A glutamate on a loop, just past a helix ending in alanine and leucine, places a negative charge beside the nonpolar side chains of this site. The target is an XRE family transcriptional regulator from Oxalobacteraceae, possibly a single domain of it, and the binder is a nanobody.

Target sequence: MSFLKDLTASPSYNPNRVLDAIIAKLDLKNDAALSRALEVAPPVISKIRHNTLPIGATILIRMHEISDYSIRELRDLMTH

Starting nanobody: QVQLQESGGGLVQAGGSLRLSCAASGRTRLVKQMGWFRQAPGKEREFVAAIILDGGITYDADSVKGRFAISRDNAKNTVYLQMNSLKPEDTAVYYCAAKYSRRPNPDPEYWVYWGQGTQVTVSS

Predicted starting complex, target first:
């Protein structure tokens, strides 16, 4: 997961894009459903959307587990 | 989204058996686990049993271990709860639930979809 430090500090970093892609792929109703699927407290999703908590390795692995996106696909979705 | 429909609840004497079914419909392809929870009057919802749909690995609560068995029919998108040696304390509304992760987790807060529940009543 060494790319996460560079990516989340990059001006091209777009956490909302990956969250919205997972919501669409799983046909989830809202961010609360996404937090249940990722097994995180609801404020964690809000913090990721507002760039006050960068996506870390644990959340990236959970995104892979629930969506079947590869790590490469998720990395690509985290930017423009 | 995913819809879950329970069936098979009813009234049974202590020592008896009952089989619950839960059929999943909708966008079910990415669902990784299905399971059962129950809620008795005045109590919190508690985990009963779950199955990881790919591979069929199961886990269950200590209170039902050896008496209840969860199983699946992936072709029908259905899970079953076989309940044997029923006791009056098994009386509850039984809820089917589904989640997207393969990680075992008995915490109801991490299950995404829920059925409407089916009543099981065990008479003494």
């Amino acid at each position: 997961m060494s790319f996460l430090k560079d990516l989340t500090a990059s001006p091209s970093y777009n956490p909302n894009r990956v969250l919205d892609a997972i919501i669409a792929k799983l046909d989830l109703k809202n961010d609360a459903a996404l937090s249940r699927a990722l097994e995180v407290a609801p404020p964690v999703i809000s913090k990721i959307r507002h760039n006050t908590l960068p996506i870390g390795a644990t959340i990236l692995i959970r995104m892979h587990e629930i969506s079947d996106y590869s790590i490469r696909e998720l990395r690509d979705l985290m930017t423009h | 989204q995913v819809q879950l429909q329970e069936s098979g609840g009813g009234l049974v004497q202590a020592g008896g058996s009952l089989r619950l079914s839960c059929a999943a419909s909708g966008r079910t392809r990415l669902v990784k686990q299905m399971g059962w929870f129950r809620q008795a009057p005045g109590k919190e919802r508690e985990f009963v049993a779950a199955i990881i749909l790919d591979g069929g690995i199961t886990y269950d609560a200590d209170s039902v271990k050896g008496r209840f068995a969860i199983s699946r029919d992936n072709a029908k998108n259905t899970v079953y709860l076989q309940m044997n040696s029923l006791k009056p304390e098994d009386t509850a509304v039984y809820y089917c639930a589904a989640k997207y992760s393969r990680r075992p987790n008995p915490d109801p807060e991490y299950w995404v979809y829920w059925g409407q529940g089916t009543q099981v009543t065990v008479s003494s």

Numbering is sequential along each chain and follows no antibody scheme. Every structure and binding effect here comes from computation, and none from measurement.

That glutamate is the target's Glu39, met at the start by Lys99, Arg103, Asn105 and Tyr110 of the binder's CDR3. From the same loop, Tyr100 lies against target Leu26, Leu28 and Ile66, and Val112 against target Arg36 and Ala37. CDR1 contributes Leu30 and Lys32. Each variant is made from the best nanobody so far, the working design, and compared with it.

The first variant has tyrosine in place of both Asn105 and Trp111 in CDR3, and is predicted to bind more tightly. Position 105 gives up its hydrogen bond to target Glu39, and position 111 only grazes target Arg36 with either ring. Binder Arg103 newly rests against target Arg62, so the benefit may be indirect, and neither edit can be credited alone. Both enter the working design.

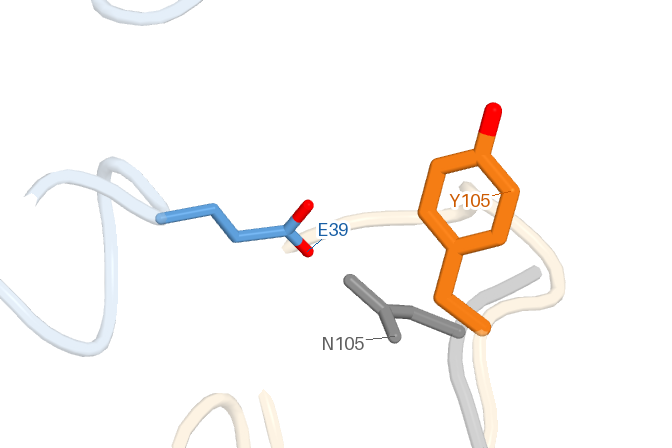
Tyrosine in place of Asn105 near target Glu39, with the old side chain gray, the new one orange and the target blue. These views use one predicted model apiece and draw its polar contacts as dashes; the text counts only contacts that most of the models share.

Lysine in place of Arg103, with tryptophan in place of Tyr113, gives a large predicted loss. Arginine forms salt bridges with target Glu39 and Glu65 and leans on Arg62, whereas lysine retains only the Glu65 bridge. Position 113 stays peripheral, and binder Gln1 loses its contacts with target Asp27. Arginine's broad guanidinium group may span the glutamates better than an amine can, though the tryptophan could share the blame. Neither edit is kept.

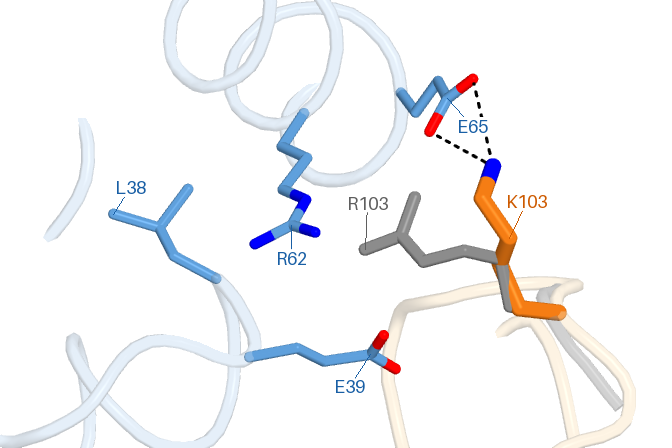
Lysine in place of Arg103, with target Glu39, Arg62 and Glu65.

With serine in place of Thr58, predicted affinity is essentially unchanged. This CDR2 position makes no lasting contact with the target in either form, and threonine stays.

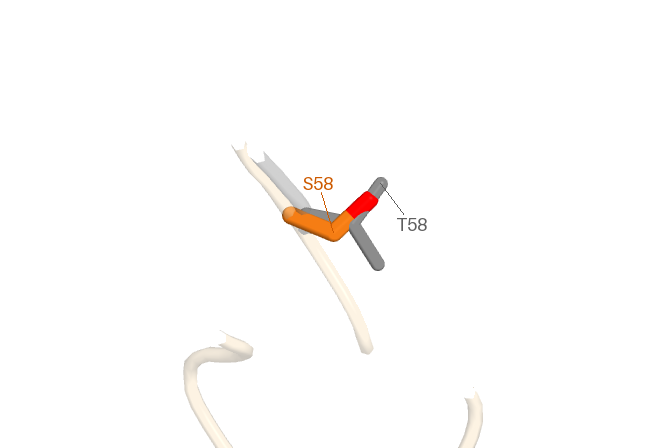
Serine in place of Thr58, with no target residue near enough to draw.

Phenylalanine in place of Tyr110 is predicted to be tolerated, without a gain. Either ring lies against target Glu39, which suggests that the hydroxyl adds little. The working design keeps tyrosine.

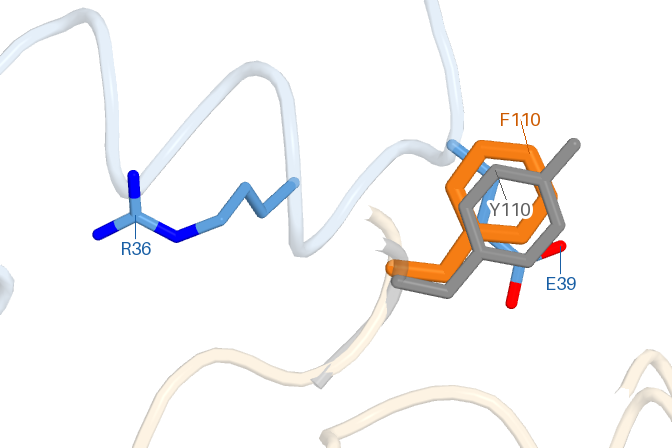
Phenylalanine in place of Tyr110, beside target Arg36 and Glu39.

Glutamate in place of both Tyr110 and Val112 is predicted to be severely damaging. The variant has no reliably modelled binding position, so only the old contacts offer clues. One new carboxylate would face target Glu39 and probably repel it, while the other would replace a nonpolar contact with target Arg36 and Ala37. Both edits are dropped.

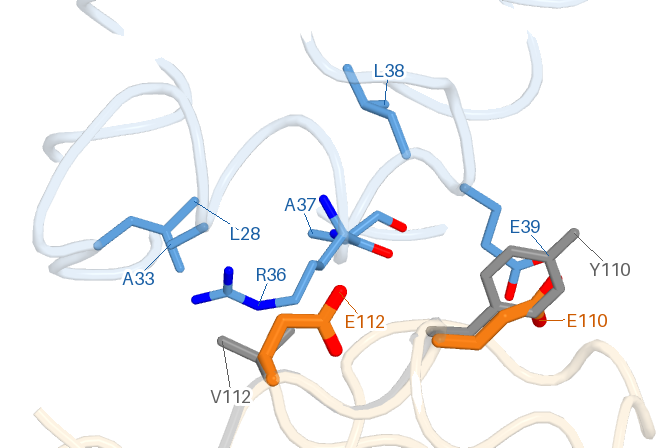
Glutamate in place of Tyr110 and Val112, overlaid on the earlier pose near target Arg36, Ala37 and Glu39.

A variant with histidine in place of Lys32 is predicted to bind more weakly. The CDR1 lysine donates hydrogen bonds to the backbone of target Glu65 and Ile66 and pairs with Asp68. Histidine, shorter and mostly uncharged, merely brushes Glu65. A new contact between binder Ser101 and target Glu39 apparently fails to compensate, and lysine remains.

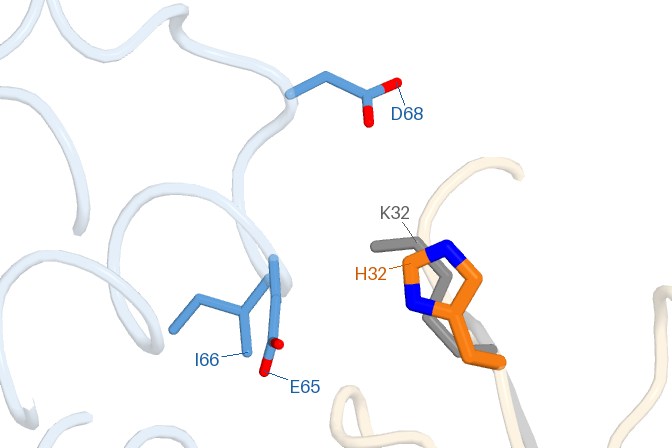
Histidine in place of Lys32, with target Glu65, Ile66 and Asp68.

Histidine in place of Arg102, together with proline in place of Val112, is computed to be highly unfavorable and is set aside. No dependable complex emerges. Arg102 only skims target Glu65 beforehand, while Val112 sits against target Arg36 and Ala37. Proline may distort that stretch of CDR3, but the loss of arginine's charge could also matter.

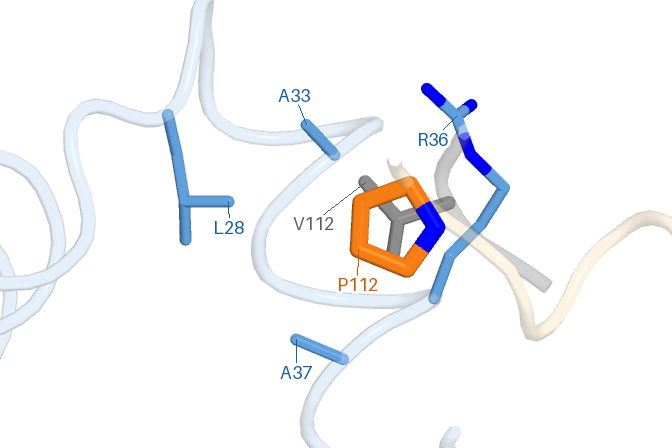
Proline in place of Val112, near target Ala33, Arg36 and Ala37.

With alanine in place of Arg103 and tyrosine in place of Val112, predicted affinity decreases sharply, and the nanobody cannot be placed with confidence. Alanine cannot reproduce the salt bridges to target Glu39 and Glu65, and tyrosine may be too bulky for valine's spot against target Ala37. Either could explain the result, and neither is carried forward.

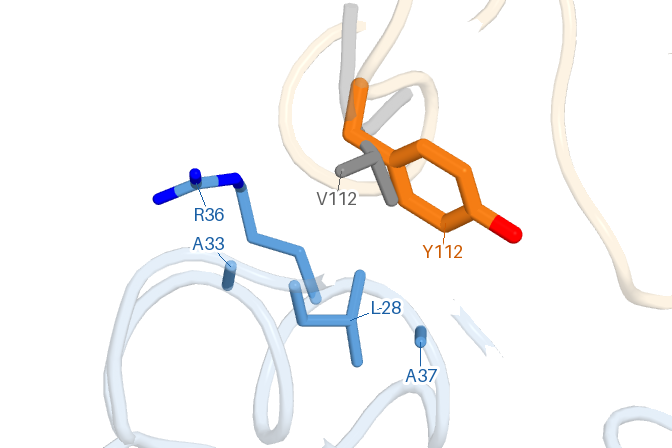
Tyrosine in place of Val112, near target Ala33, Arg36 and Ala37.

Serine in place of Arg103, paired with arginine in place of Tyr110, is a predicted loss. Serine hydrogen-bonds to target Glu39 but gives up the salt bridges and the contact with target Arg62. The new Arg110 lies against Glu39 and forms a salt bridge to it, while binder Lys99 loses its own. The added charge thus seems to displace an existing partner, and the working design stands.

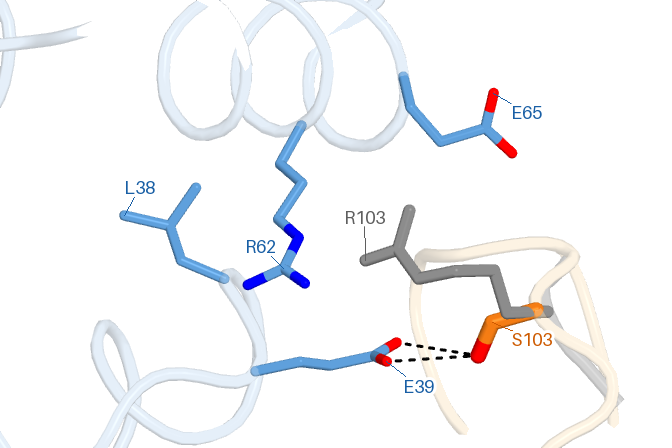
Serine in place of Arg103, with target Glu39, Arg62 and Glu65.

The variant carrying glutamate in place of Tyr100 and serine in place of Arg103 is predicted to bind far more weakly. Its placement on the target is uncertain. Tyr100 ordinarily covers target Leu26, Leu28, Ala37 and Ile66 and hydrogen-bonds to the Leu26 backbone. A carboxylate probably suits this hydrophobic patch poorly, adding to the likely cost of removing the arginine. The pair is discarded.

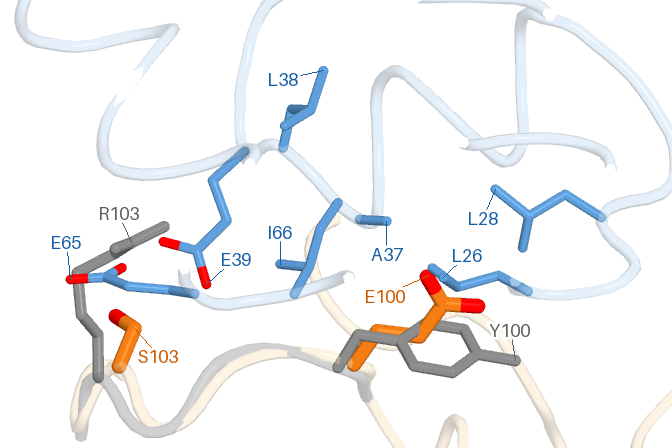
Glutamate in place of Tyr100 and serine in place of Arg103, overlaid on the earlier pose with target Leu26, Leu28, Glu39, Glu65 and Ile66.

Phenylalanine in place of Leu30 is predicted to be advantageous. This CDR1 side chain still lies on target Lys25 and Leu26, and now meets Ser67 instead of Asp68. In CDR3, the backbones of Tyr111 and Val112 gain hydrogen bonds to target Arg36, and Val112 reaches target Ala33. Meanwhile binder Lys32 loses its bonds to target Glu65 and Asp68, and binder Gln1 no longer rests on target Asp27. The ring may settle the whole nanobody a little differently, and it joins the working design.

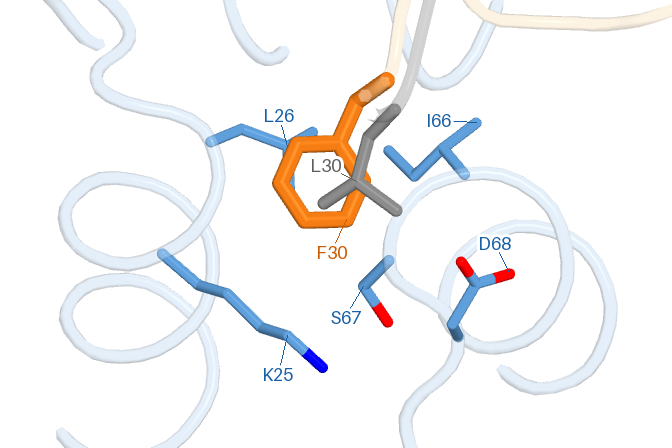
Phenylalanine in place of Leu30, among target Lys25, Leu26, Ser67 and Asp68.

Serine in place of Gly55, with glycine in place of Arg103, is computed to be strongly unfavorable. Position 55 in CDR2 has no steady contact before or after. Gly103 hardly reaches target Glu65, and the salt bridges and the contact with target Arg62 vanish. That loss, perhaps with a floppier loop, is the likelier cause, although the edits are not separated. Neither is retained.

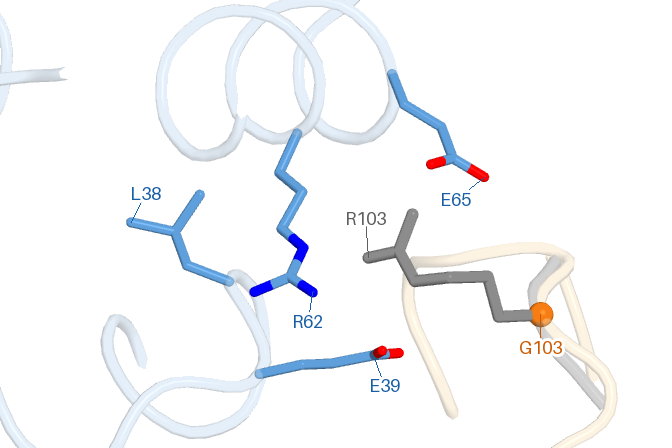
Glycine in place of Arg103, with target Glu39, Arg62 and Glu65.

Tryptophan in place of Phe30 and glutamate in place of Ser101 bring a steep predicted loss, with no trustworthy structure to inspect. Tryptophan may overfill the space by target Lys25, Leu26 and Ser67. Ser101 hydrogen-bonds to target Glu39, so glutamate there would probably bring like charges together. The working design is left as it is.

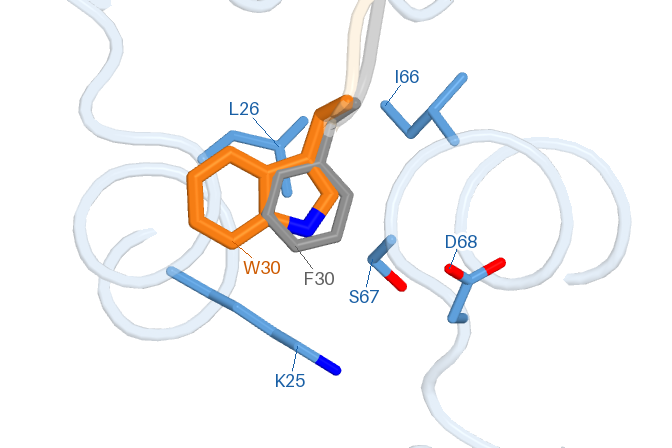
Tryptophan in place of Phe30, overlaid on the earlier pose by target Lys25, Leu26 and Ser67.

Histidine in place of Phe30, combined with glutamate in place of Arg103, is predicted to be very damaging and is not adopted. The binding geometry is unresolved. Reversing the charge at 103 would set an acid against target Glu39 and Glu65, and the more polar histidine may be a poorer partner for target Leu26.

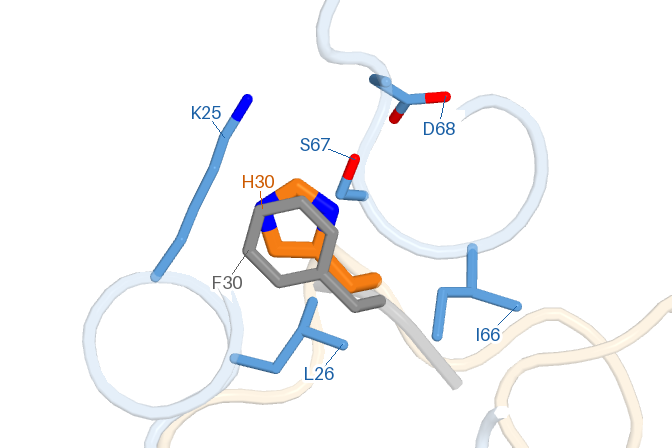
Histidine in place of Phe30, by target Lys25, Leu26 and Ser67.

Tyrosine in place of Phe30 is computed to be about neutral. It touches the same target residues, Lys25, Leu26 and Ser67, so the shared ring appears to be what counts. Phenylalanine stays.

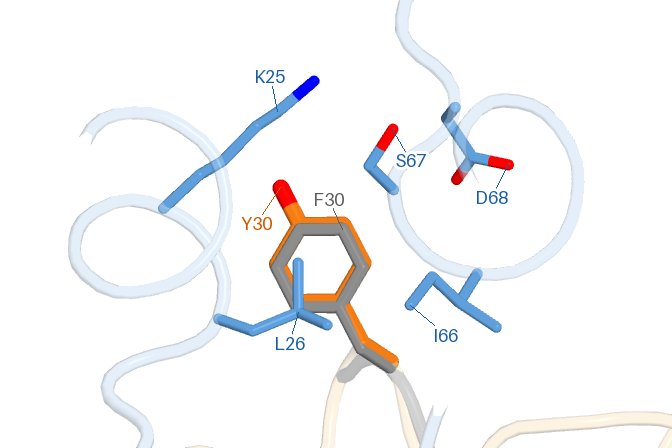
Tyrosine in place of Phe30, by target Lys25, Leu26 and Ser67.

Histidine in place of Tyr110 leaves predicted affinity much the same. The smaller ring still rests on target Glu39, suggesting that several flat side chains can serve here. Tyrosine is retained.

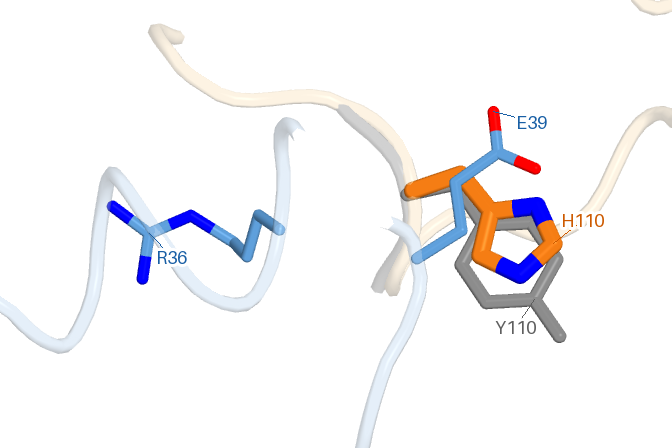
Histidine in place of Tyr110, beside target Arg36 and Glu39.

With leucine in place of Ser101 and asparagine in place of Asp107, predicted affinity increases. Leucine trades serine's hydrogen bond to target Glu39 for packing against Leu38, Glu39, Arg62, Glu65 and Ile66. Binder Lys32 regains its hydrogen bond to the backbone of target Glu65, while binder Arg103 loses its bridge to that residue and binder Tyr113 its bond to the backbone of target Lys29. Burying more nonpolar surface is a plausible explanation. Position 107 makes no steady contact, but removing its negative charge could also help at a site with several acids. Both edits are kept.

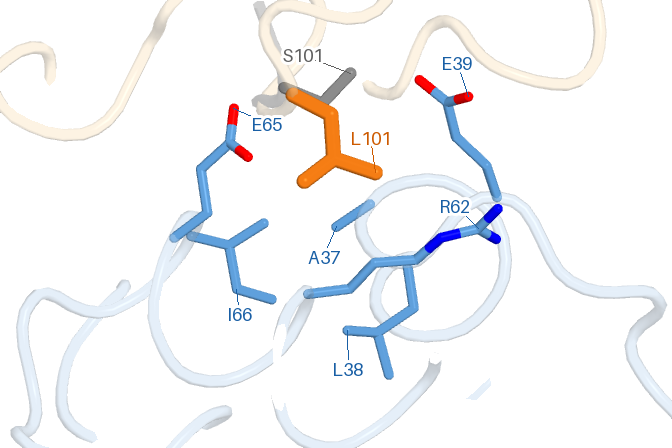
Leucine in place of Ser101, among target Leu38, Glu39, Arg62, Glu65 and Ile66.

This working design is the best overall, and it is predicted to bind far more tightly than the starting nanobody, with a confidently modelled interface. It carries Phe30, Leu101, Tyr105, Asn107 and Tyr111.

Final nanobody: QVQLQESGGGLVQAGGSLRLSCAASGRTRFVKQMGWFRQAPGKEREFVAAIILDGGITYDADSVKGRFAISRDNAKNTVYLQMNSLKPEDTAVYYCAAKYLRRPYPNPEYYVYWGQGTQVTVSS

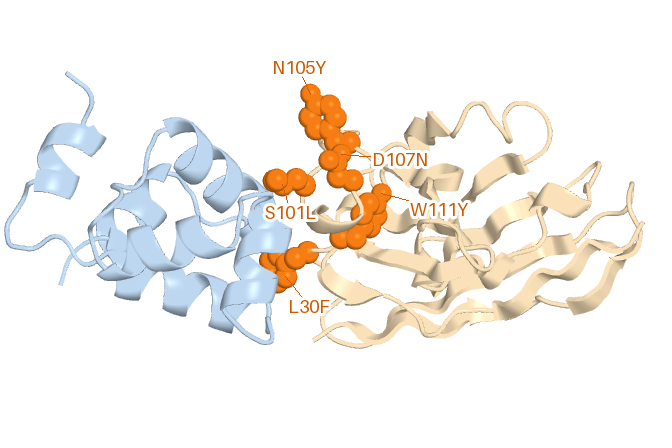
The whole final complex, with the target pale blue, the binder pale orange and the side chains that differ from the start as orange spheres.

Against this target, the predictions favor a hydrophobic center with positive charge around it. In the binder's CDR3, that means Tyr100 over target Leu26, Leu28, Ala37 and Ile66, an aliphatic Leu101 reaching target Leu38 and Ile66, and a compact Val112 against target Ala33, Arg36 and Ala37. In CDR1, they favor phenylalanine or tyrosine at position 30, and lysine over histidine at 32. Around the target's acids, binder Lys99 and Arg103 pair with Glu39, and binder Arg102 with Glu65. Every variant that replaces Arg103, even with lysine, is a predicted loss, although each carries a second edit. Binder position 110 accepts tyrosine, phenylalanine or histidine about equally.

The warnings come mostly from paired edits and are therefore less certain. The predictions argue against acidic side chains facing target Glu39, Glu65 or the hydrophobic patch, against proline, tyrosine or glutamate at binder position 112, and against tryptophan or histidine at binder position 30.